The target is the single-stranded DNA-binding protein of Brachybacterium.

Target sequence: MKDATVITIRGNLTEDPQPKTQGNGAKLRVAVTDSYFDRESQTWKDLRSEFYTVFTGPALGANVLSSVRKGNPVVVTGRLSTNTWQDDAGTDRTDLQINADSVAVDLVWGSATYKGRLRLDTIPEHDPSTGEVLTPGEEEVTIPEEAVAVA

Starting binder sequence: HVTEEDVEEFSPREMKDFLNQYLFNELPDMSGEDSIEKKFSIPRKYNGDLDGFREYIKSVARRQ

Co-folded model of the target and the binder:
């Protein structure tokens, strides 16, 4: 948006993604522990060990909320900012925040199946049995066929 | 799936990355930031003992 530091992080969700408490979109908490093994000293050296709060807009947020859970590995690209406050003990605290342009599942050790979504403003999804327009973005719920099987 | 034979070929970074996936995907009681940070310190327990770390990672692969 403004001149900002663009950052890419790779880490794991520390909790399930949550809807933002103010505004629309999602909030993620991502742990990054990047390190390497120094062969000369035979020790592990930390390059980065940080926690990030990631915010998304509404469309990305809906996809995040339905796609990933606590522990899942993700790659996030966005604009870095900091939020500084004083806690109850008077200690200055800094939260590293990213306004995400993208959140991706990291496939290094797992797999995923991409599920595309039709653009809502051009081709609304329909329930083929009733013709009603479906509301996209629900998390895993009972298959709609079960919901209408009573008929 | 990762096997013990695969782990014989892992670089240190690959072993750490596999461990991170296992800790977050297979042991979901990683609920607090303190608990997660403690779990991420496991490689440092094997400073000076990369072979020991590899044997530990093989044990993780066996649990999959």
């Amino acid at each position: 948006m403004k001149d900002a530091t663009v950052i890419t992080i790779r880490g794991n969700l520390t909790e399930d993604p949550q809807p933002k408490t103010q505004g629309n979109g999602a909030k993620l908490r991502v742990a990054v522990t990047d390190s390497y093994f120094d062969r000369e000293s035979q020790t592990w050296k930390d390059l980065r060990s940080e926690f990030y709060t990631v915010f998304t807009g509404p469309a990305l947020g809906a996809n995040v909320l339905s796609s990933v859970r606590k522990g899942n590995p993700v790659v996030v690209t966005g604009r870095l900012s900091t939020n500084t406050w004083q806690d109850d003990a008077g200690t200055d605290r800094t939260d590293l925040q990213i306004n995400a342009d993208s959140v991706a599942v990291d496939l290094v050790w797992g797999s995923a199946t991409y599920k595309g979504r039709l653009r809502l403003d051009t081709i609304p999804e329909h329930d083929p049995s009733t013709g009603e327009v479906l509301t996209p973005g629900e998390e895993e719920v009972t298959i709609p066929e079960e919901a209408v099987a009573v008929a | 799936h990762v096997t013990e034979e695969d782990v014989e070929e892992f670089s240190p970074r690959e072993m750490k990355d596999f461990l991170n996936q296992y800790l977050f995907n297979e042991l979901p009681d990683m609920s607090g930031e303190d608990s997660i940070e403690k779990k991420f310190s496991i490689p440092r327990k094997y400073n000076g003992d990369l072979d020991g770390f590899r044997e530990y990672i093989k044990s993780v692969a066996r649990r999959q």

All structures and effects described here come from computational prediction rather than measurement, and real binding may differ.

## Mutant 1: position 14

Glu14Leu removes a negative charge from helix 2 of the binder. The starting design, which is the first template, cannot be placed reliably on the target, so Glu14 has no assignable partner. The mutant ranks worse. Its placement is equally uncertain, and no contact explains the decline.

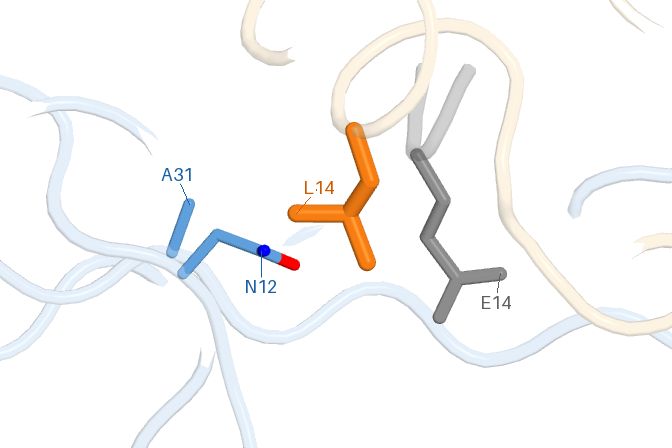
Glu14Leu near target Asn12 and Ala31, with the old binder superposed on the new pose, the old side chain gray, the new one orange and target residues blue. In every panel, a dashed line is a polar contact in that particular model; some don't hold up in repeat predictions, and the text doesn't count them.

## Mutant 2: position 50

Leu50Thr puts a smaller, polar side chain into helix 4, again at a position with no known partner. The result is a poorer predicted binder, still without a dependable pose. Threonine suits helices less well than leucine, which may contribute.

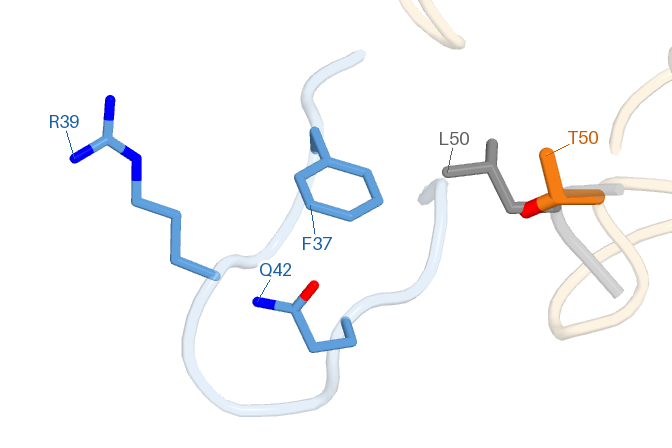
Leu50Thr with target Phe37, Arg39 and Gln42.

## Mutant 3: positions 17, 40 and 47

Asp17Glu/Phe40Leu/Asn47Asp alters helix 2, helix 3 and the following loop of the still unplaced binder. The combination is predicted to be advantageous and becomes the template.

A defined pose now emerges. Binder Glu17 lies against target Trp109, and Leu40 grazes target Thr33, Leu47 and Ser49. Binder Asp47 rests on target Thr43 and hydrogen-bonds to the backbone of Trp44. These separate footholds may together fix the orientation, although their individual contributions are unknown.

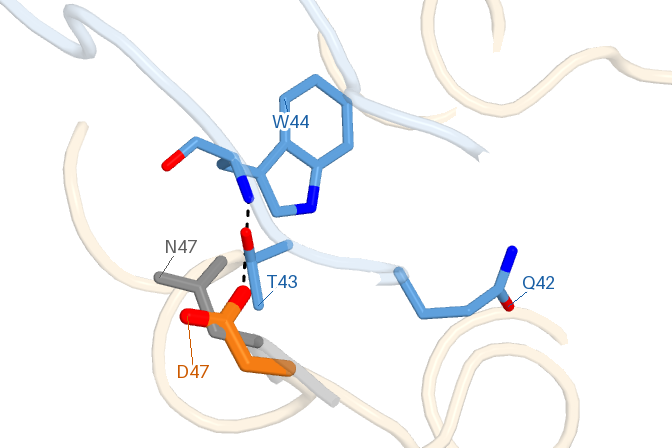
Asn47Asp with target Gln42, Thr43 and Trp44.

## Mutant 4: positions 13, 33 and 48

Arg13Leu/Glu33Lys/Gly48Leu replaces three interface residues. Binder Arg13 brushes target Trp44, Glu33 forms a salt bridge with target Arg29 and contacts Phe51, and the loop residue Gly48 shares a main-chain hydrogen bond with target Gln42.

The mutant is predicted to bind far worse, and the defined pose disappears. Lysine would bring a like charge toward Arg29, while leucine may not tolerate the loop geometry that glycine allows, but neither effect is isolated.

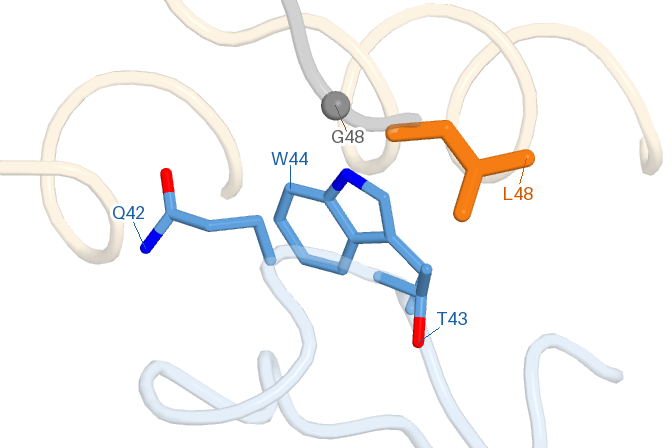
Gly48Leu, superposed on the template's pose, with target Gln42, Thr43 and Trp44.

## Mutant 5: positions 12, 17, 18 and 30

In the template for Pro12Leu/Glu17Met/Phe18Ala/Met30Gln, binder Pro12 sits against target Phe37 and Trp44, Glu17 and Phe18 against Trp109, and Met30 against Thr14. Together the replacements are predicted to diminish binding greatly. No reliable placement survives, plausibly because both tryptophan patches are disturbed at once.

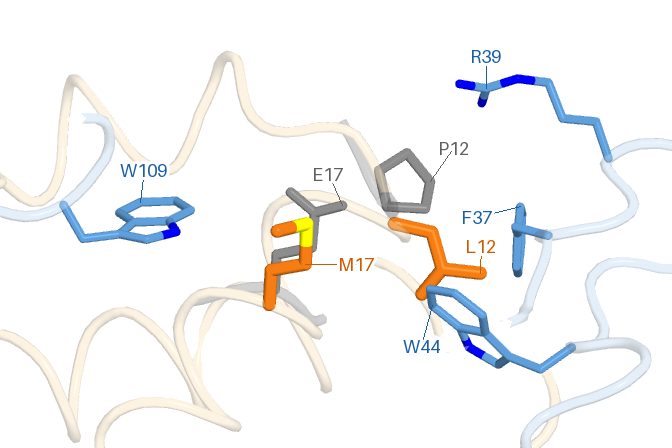
Pro12Leu and Glu17Met, superposed on the template's pose, with target Phe37, Arg39, Trp44 and Trp109.

## Mutant 6: positions 36 and 43

Ile36Leu/Pro43Val changes helix 3, where Ile36 meets target Phe51 and Pro43 meets target Trp44 and Leu47. This pair ranks far worse and leaves the pose undefined. Both positions remain nonpolar, so shape is the likelier problem: either leucine's shifted branch or valine's branch beside the backbone could spoil the fit.

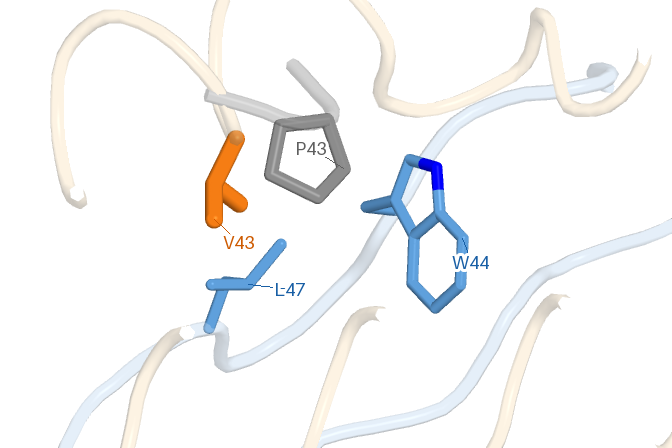
Pro43Val, superposed on the template's pose, with target Trp44 and Leu47.

## Mutant 7: positions 20 and 22

Asn20Arg/Tyr22Phe lies in helix 2. Asn20 only just reaches target Thr33, and Tyr22 has no persistent partner. The mutant is a better predicted binder and is carried forward.

Arg20 hydrogen-bonds to target Asn12, Thr33 and the Ala31 backbone, while Phe22 stays out of contact. Binder Gln21 loses its packing with target Pro73, as does Phe24 with Ala31. Arginine's long reach to polar groups on the target's strands is a plausible benefit, though Phe22 could help the fold.

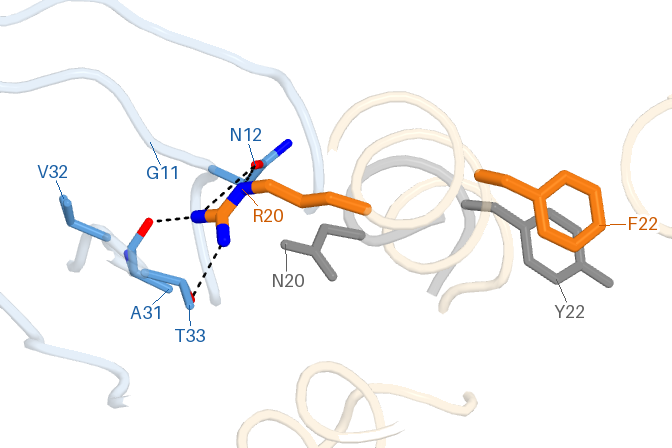
Asn20Arg and Tyr22Phe with target Gly11, Asn12, Ala31, Val32 and Thr33.

## Mutant 8: positions 13, 39, 43 and 60

Arg13Lys/Lys39His/Pro43Met/Val60Ala spans three helices. In the current template, Arg13 skims target Trp44 and Pro43 lies against it, whereas Lys39 and Val60 make no lasting target contact. The set is predicted to boost binding and is retained.

Met43 covers target Trp44 and Leu47, and His39 packs against and hydrogen-bonds to target Thr33. Ala60 remains off the interface. Lys13 approaches the like-charged target Arg10, which now forms a salt bridge with binder Glu17. Binder Lys16 and Gln21 gain hydrogen bonds to the target backbone at Thr33 and Gly71, respectively.

Arg20 gives up its bond to target Ala31, Glu33 its salt bridge with Arg29, and Ile36 its contact with Thr14. Flexible methionine may suit the nonpolar patch and the helix better than proline, but the gain belongs to the whole set.

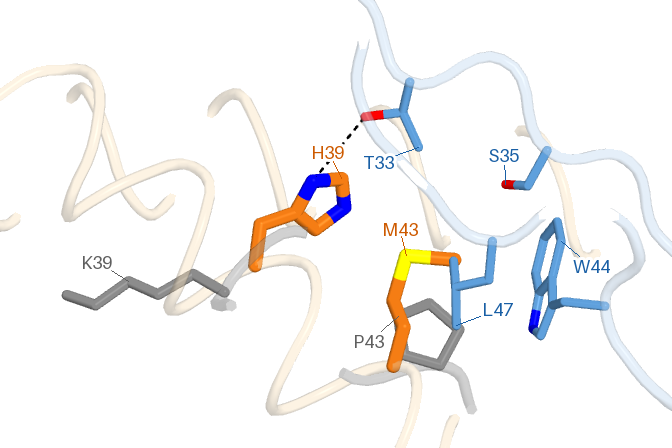
Pro43Met and Lys39His with target Thr33, Ser35, Trp44 and Leu47.

## Mutant 9: position 35

Ser35Val replaces a helix 3 residue that has no stable contact with the target. The mutant ranks better and takes over as the template. Val35 does not engage the target either, and binder Glu17 loses its packing with target Trp109, so the contacts do not explain the improvement.

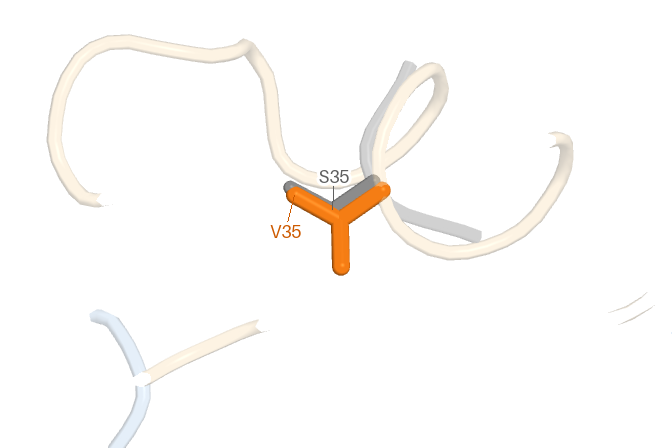
Ser35Val, with no target residue near enough to be drawn.

## Mutant 10: position 32

Gly32Tyr adds an aromatic ring in helix 3, where glycine lightly touches target Thr14 and Lys70. It is predicted to be severely damaging.

Tyr32 contacts target Thr14 and Phe51, and Glu17 returns to Trp109. However, binder Lys16 and Arg20 lose their hydrogen bonds to target Thr33, and Glu33 leaves Phe51. The ring probably acts as a wedge at a point where the chains need to approach closely.

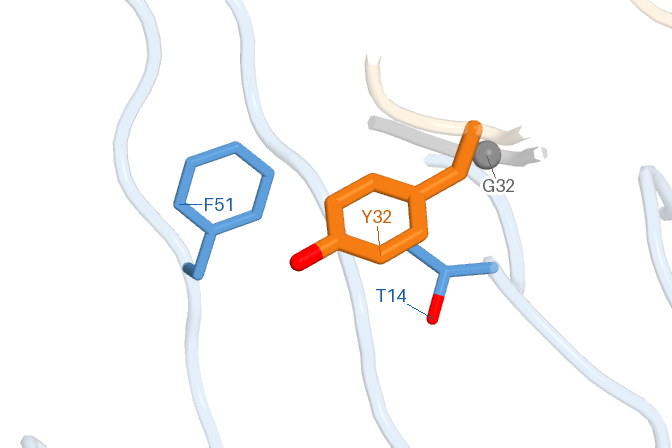
Gly32Tyr with target Thr14 and Phe51.

## Mutant 11: position 59

Ser59Glu introduces a charge in helix 4 at a residue with no regular target partner. The replacement is predicted to be tolerated, ranking about the same, and the template is unchanged. Glu59 also stays clear of the target, which probably accounts for the neutral result.

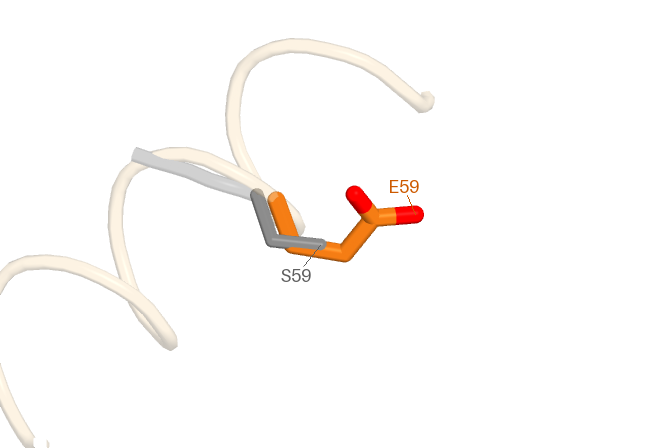
Ser59Glu, with no target residue in drawing range.

## Mutant 12: position 43

Met43Trp enlarges the side chain that covers target Trp44 and Leu47. This mutant is a far poorer predicted binder. Trp43 keeps both contacts and reaches target Ser35, but binder Leu40 separates from target Thr33. The rigid indole may displace helix 3, whereas unbranched methionine can adapt to the available space.

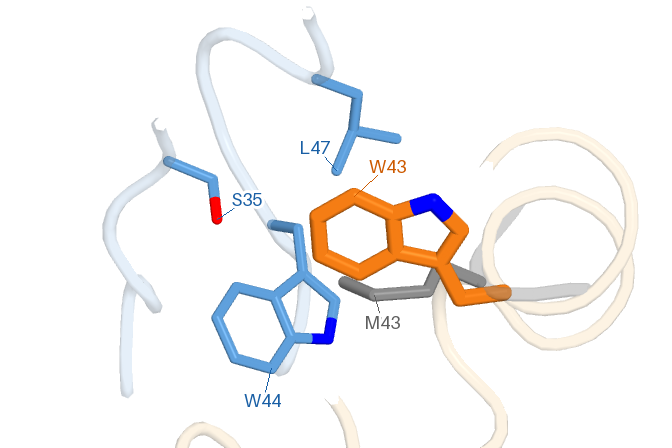
Met43Trp with target Ser35, Trp44 and Leu47.

## Mutant 13: positions 16 and 51

Lys16Ser/Asp51Pro affects helices 2 and 4. Lys16 lies on target Trp44 and hydrogen-bonds to Ser35 and the Thr33 backbone, while Asp51 has no steady partner. The mutant is predicted to bind better and becomes the template.

Ser16 retains only the Trp44 contact, and Pro51 makes none. Binder Glu14 and Glu17 gain packing with target Trp109, and Phe24 with Lys70. Meanwhile, Arg20 and Ile36 lose their respective bond and packing with target Thr33, and Gln21 its bond to Gly71. The shorter serine may let helix 2 settle toward Trp109, or proline may stabilize the start of helix 4.

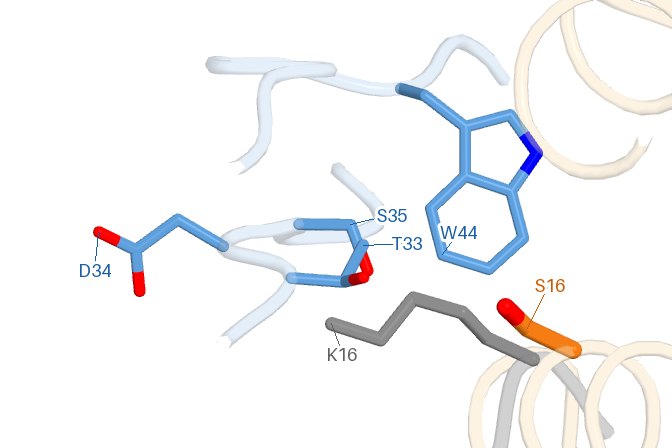
Lys16Ser with target Thr33, Asp34, Ser35 and Trp44.

## Mutant 14: position 32

Gly32Ala adds a methyl group to a residue that now shares a main-chain hydrogen bond with target Thr14. It ranks worse.

Ala32 rests against Thr14 without that bond. Binder Gln21 regains its bond to target Gly71, but Arg20 loses packing with Asn12 and Phe24 with Lys70. Together with the larger penalty for tyrosine, this suggests that there is little room for any side chain.

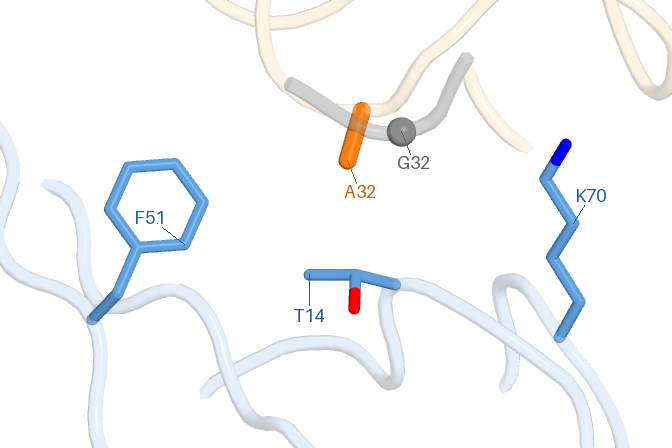
Gly32Ala with target Thr14, Phe51 and Lys70.

## Mutant 15: positions 14, 18 and 53

Glu14Pro/Phe18Met/Phe53Arg replaces Glu14 and Phe18, both against target Trp109, and Phe53, which grazes target Trp44. The combination is predicted to diminish binding sharply.

The new residues keep the same partners, and Glu33 recovers its salt bridge with target Arg29, but binder Val2 leaves target Trp109 and Leu50 leaves Phe37. Proline could distort helix 2, and losing the phenylalanines could loosen the binder's fold.

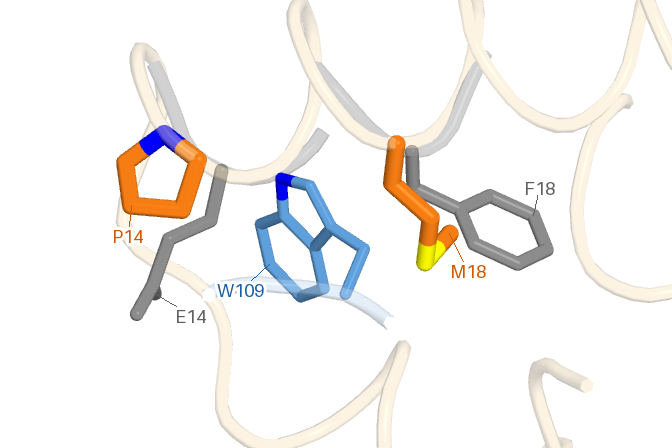
Glu14Pro and Phe18Met with target Trp109.

## Mutant 16: positions 18 and 40

Phe18Met/Leu40Val removes the ring that meets target Trp109 and shortens the leucine that meets target Leu47 and Arg48. The pair is predicted to be damaging.

Met18 still touches Trp109, but Val40 reaches only Leu47. Binder Arg44 gains packing with target Leu47, while Phe24 loses Lys70. The shorter reach at position 40, the missing ring at position 18, or both may be responsible.

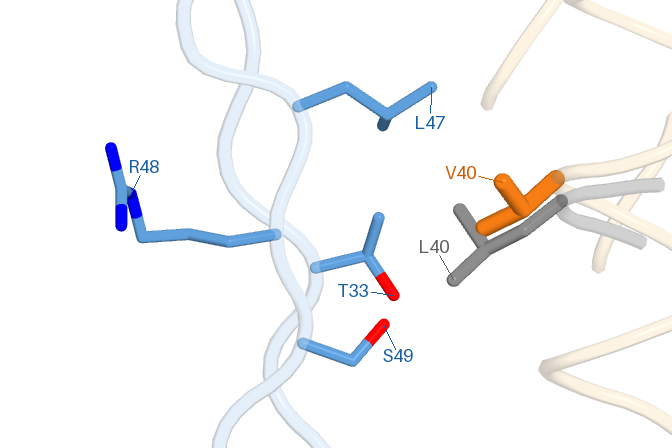
Leu40Val with target Thr33, Leu47, Arg48 and Ser49.

## The resulting design

Mutant 13 is the best design overall, ranking far better than the start and having a confidently predicted interface.

Final binder sequence: HVTEEDVEEFSPKEMSEFLRQFLFNELPDMSGEDVIEKHLSIMRKYDGDLPGFREYIKSAARRQ

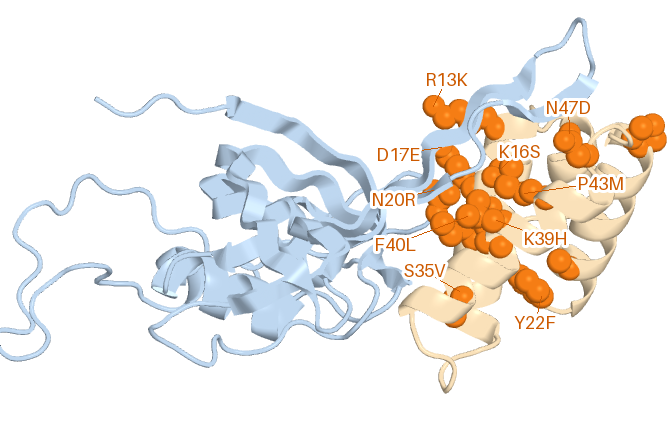
The final complex, with the target pale blue, the binder pale orange and side chains that differ from the start as orange spheres.

The predictions favor a binder that covers both of the target's contacted tryptophans. Trp109 is met by binder Val2, Phe10, Glu14, Glu17, Phe18 and Gln21. The patch formed by target Phe37, Trp44 and Leu47 takes Pro12, Ser16, Leu40, Met43 and Leu50, while binder Glu33 and Ile36 cover target Phe51. These surfaces appear to need well-fitted, largely nonpolar packing, with flexible methionine at position 43 and probably leucine at 40 and phenylalanine at 18.

Polar contacts complete the modelled interface. An acidic residue at binder position 17 pairs with target Arg10, and long hydrogen-bonding side chains at 20 and 21 reach Asn12. Binder Arg44 and Asp47 bond to the target backbone at Leu47 and Trp44, respectively. The binder's own backbone engages target Lys70 through Pro28 and Met30, and Thr14 through Gly32.

The clearest things to avoid are a side chain at position 32 and the bulk of tryptophan at 43, since each is predicted to be damaging on its own. Lysine at 33, leucine at 36 or 48, valine at 43 and proline at 14 are suspect only as parts of combinations. Throughout, the predictions favor a close fit across the whole interface over extra contact at a single residue.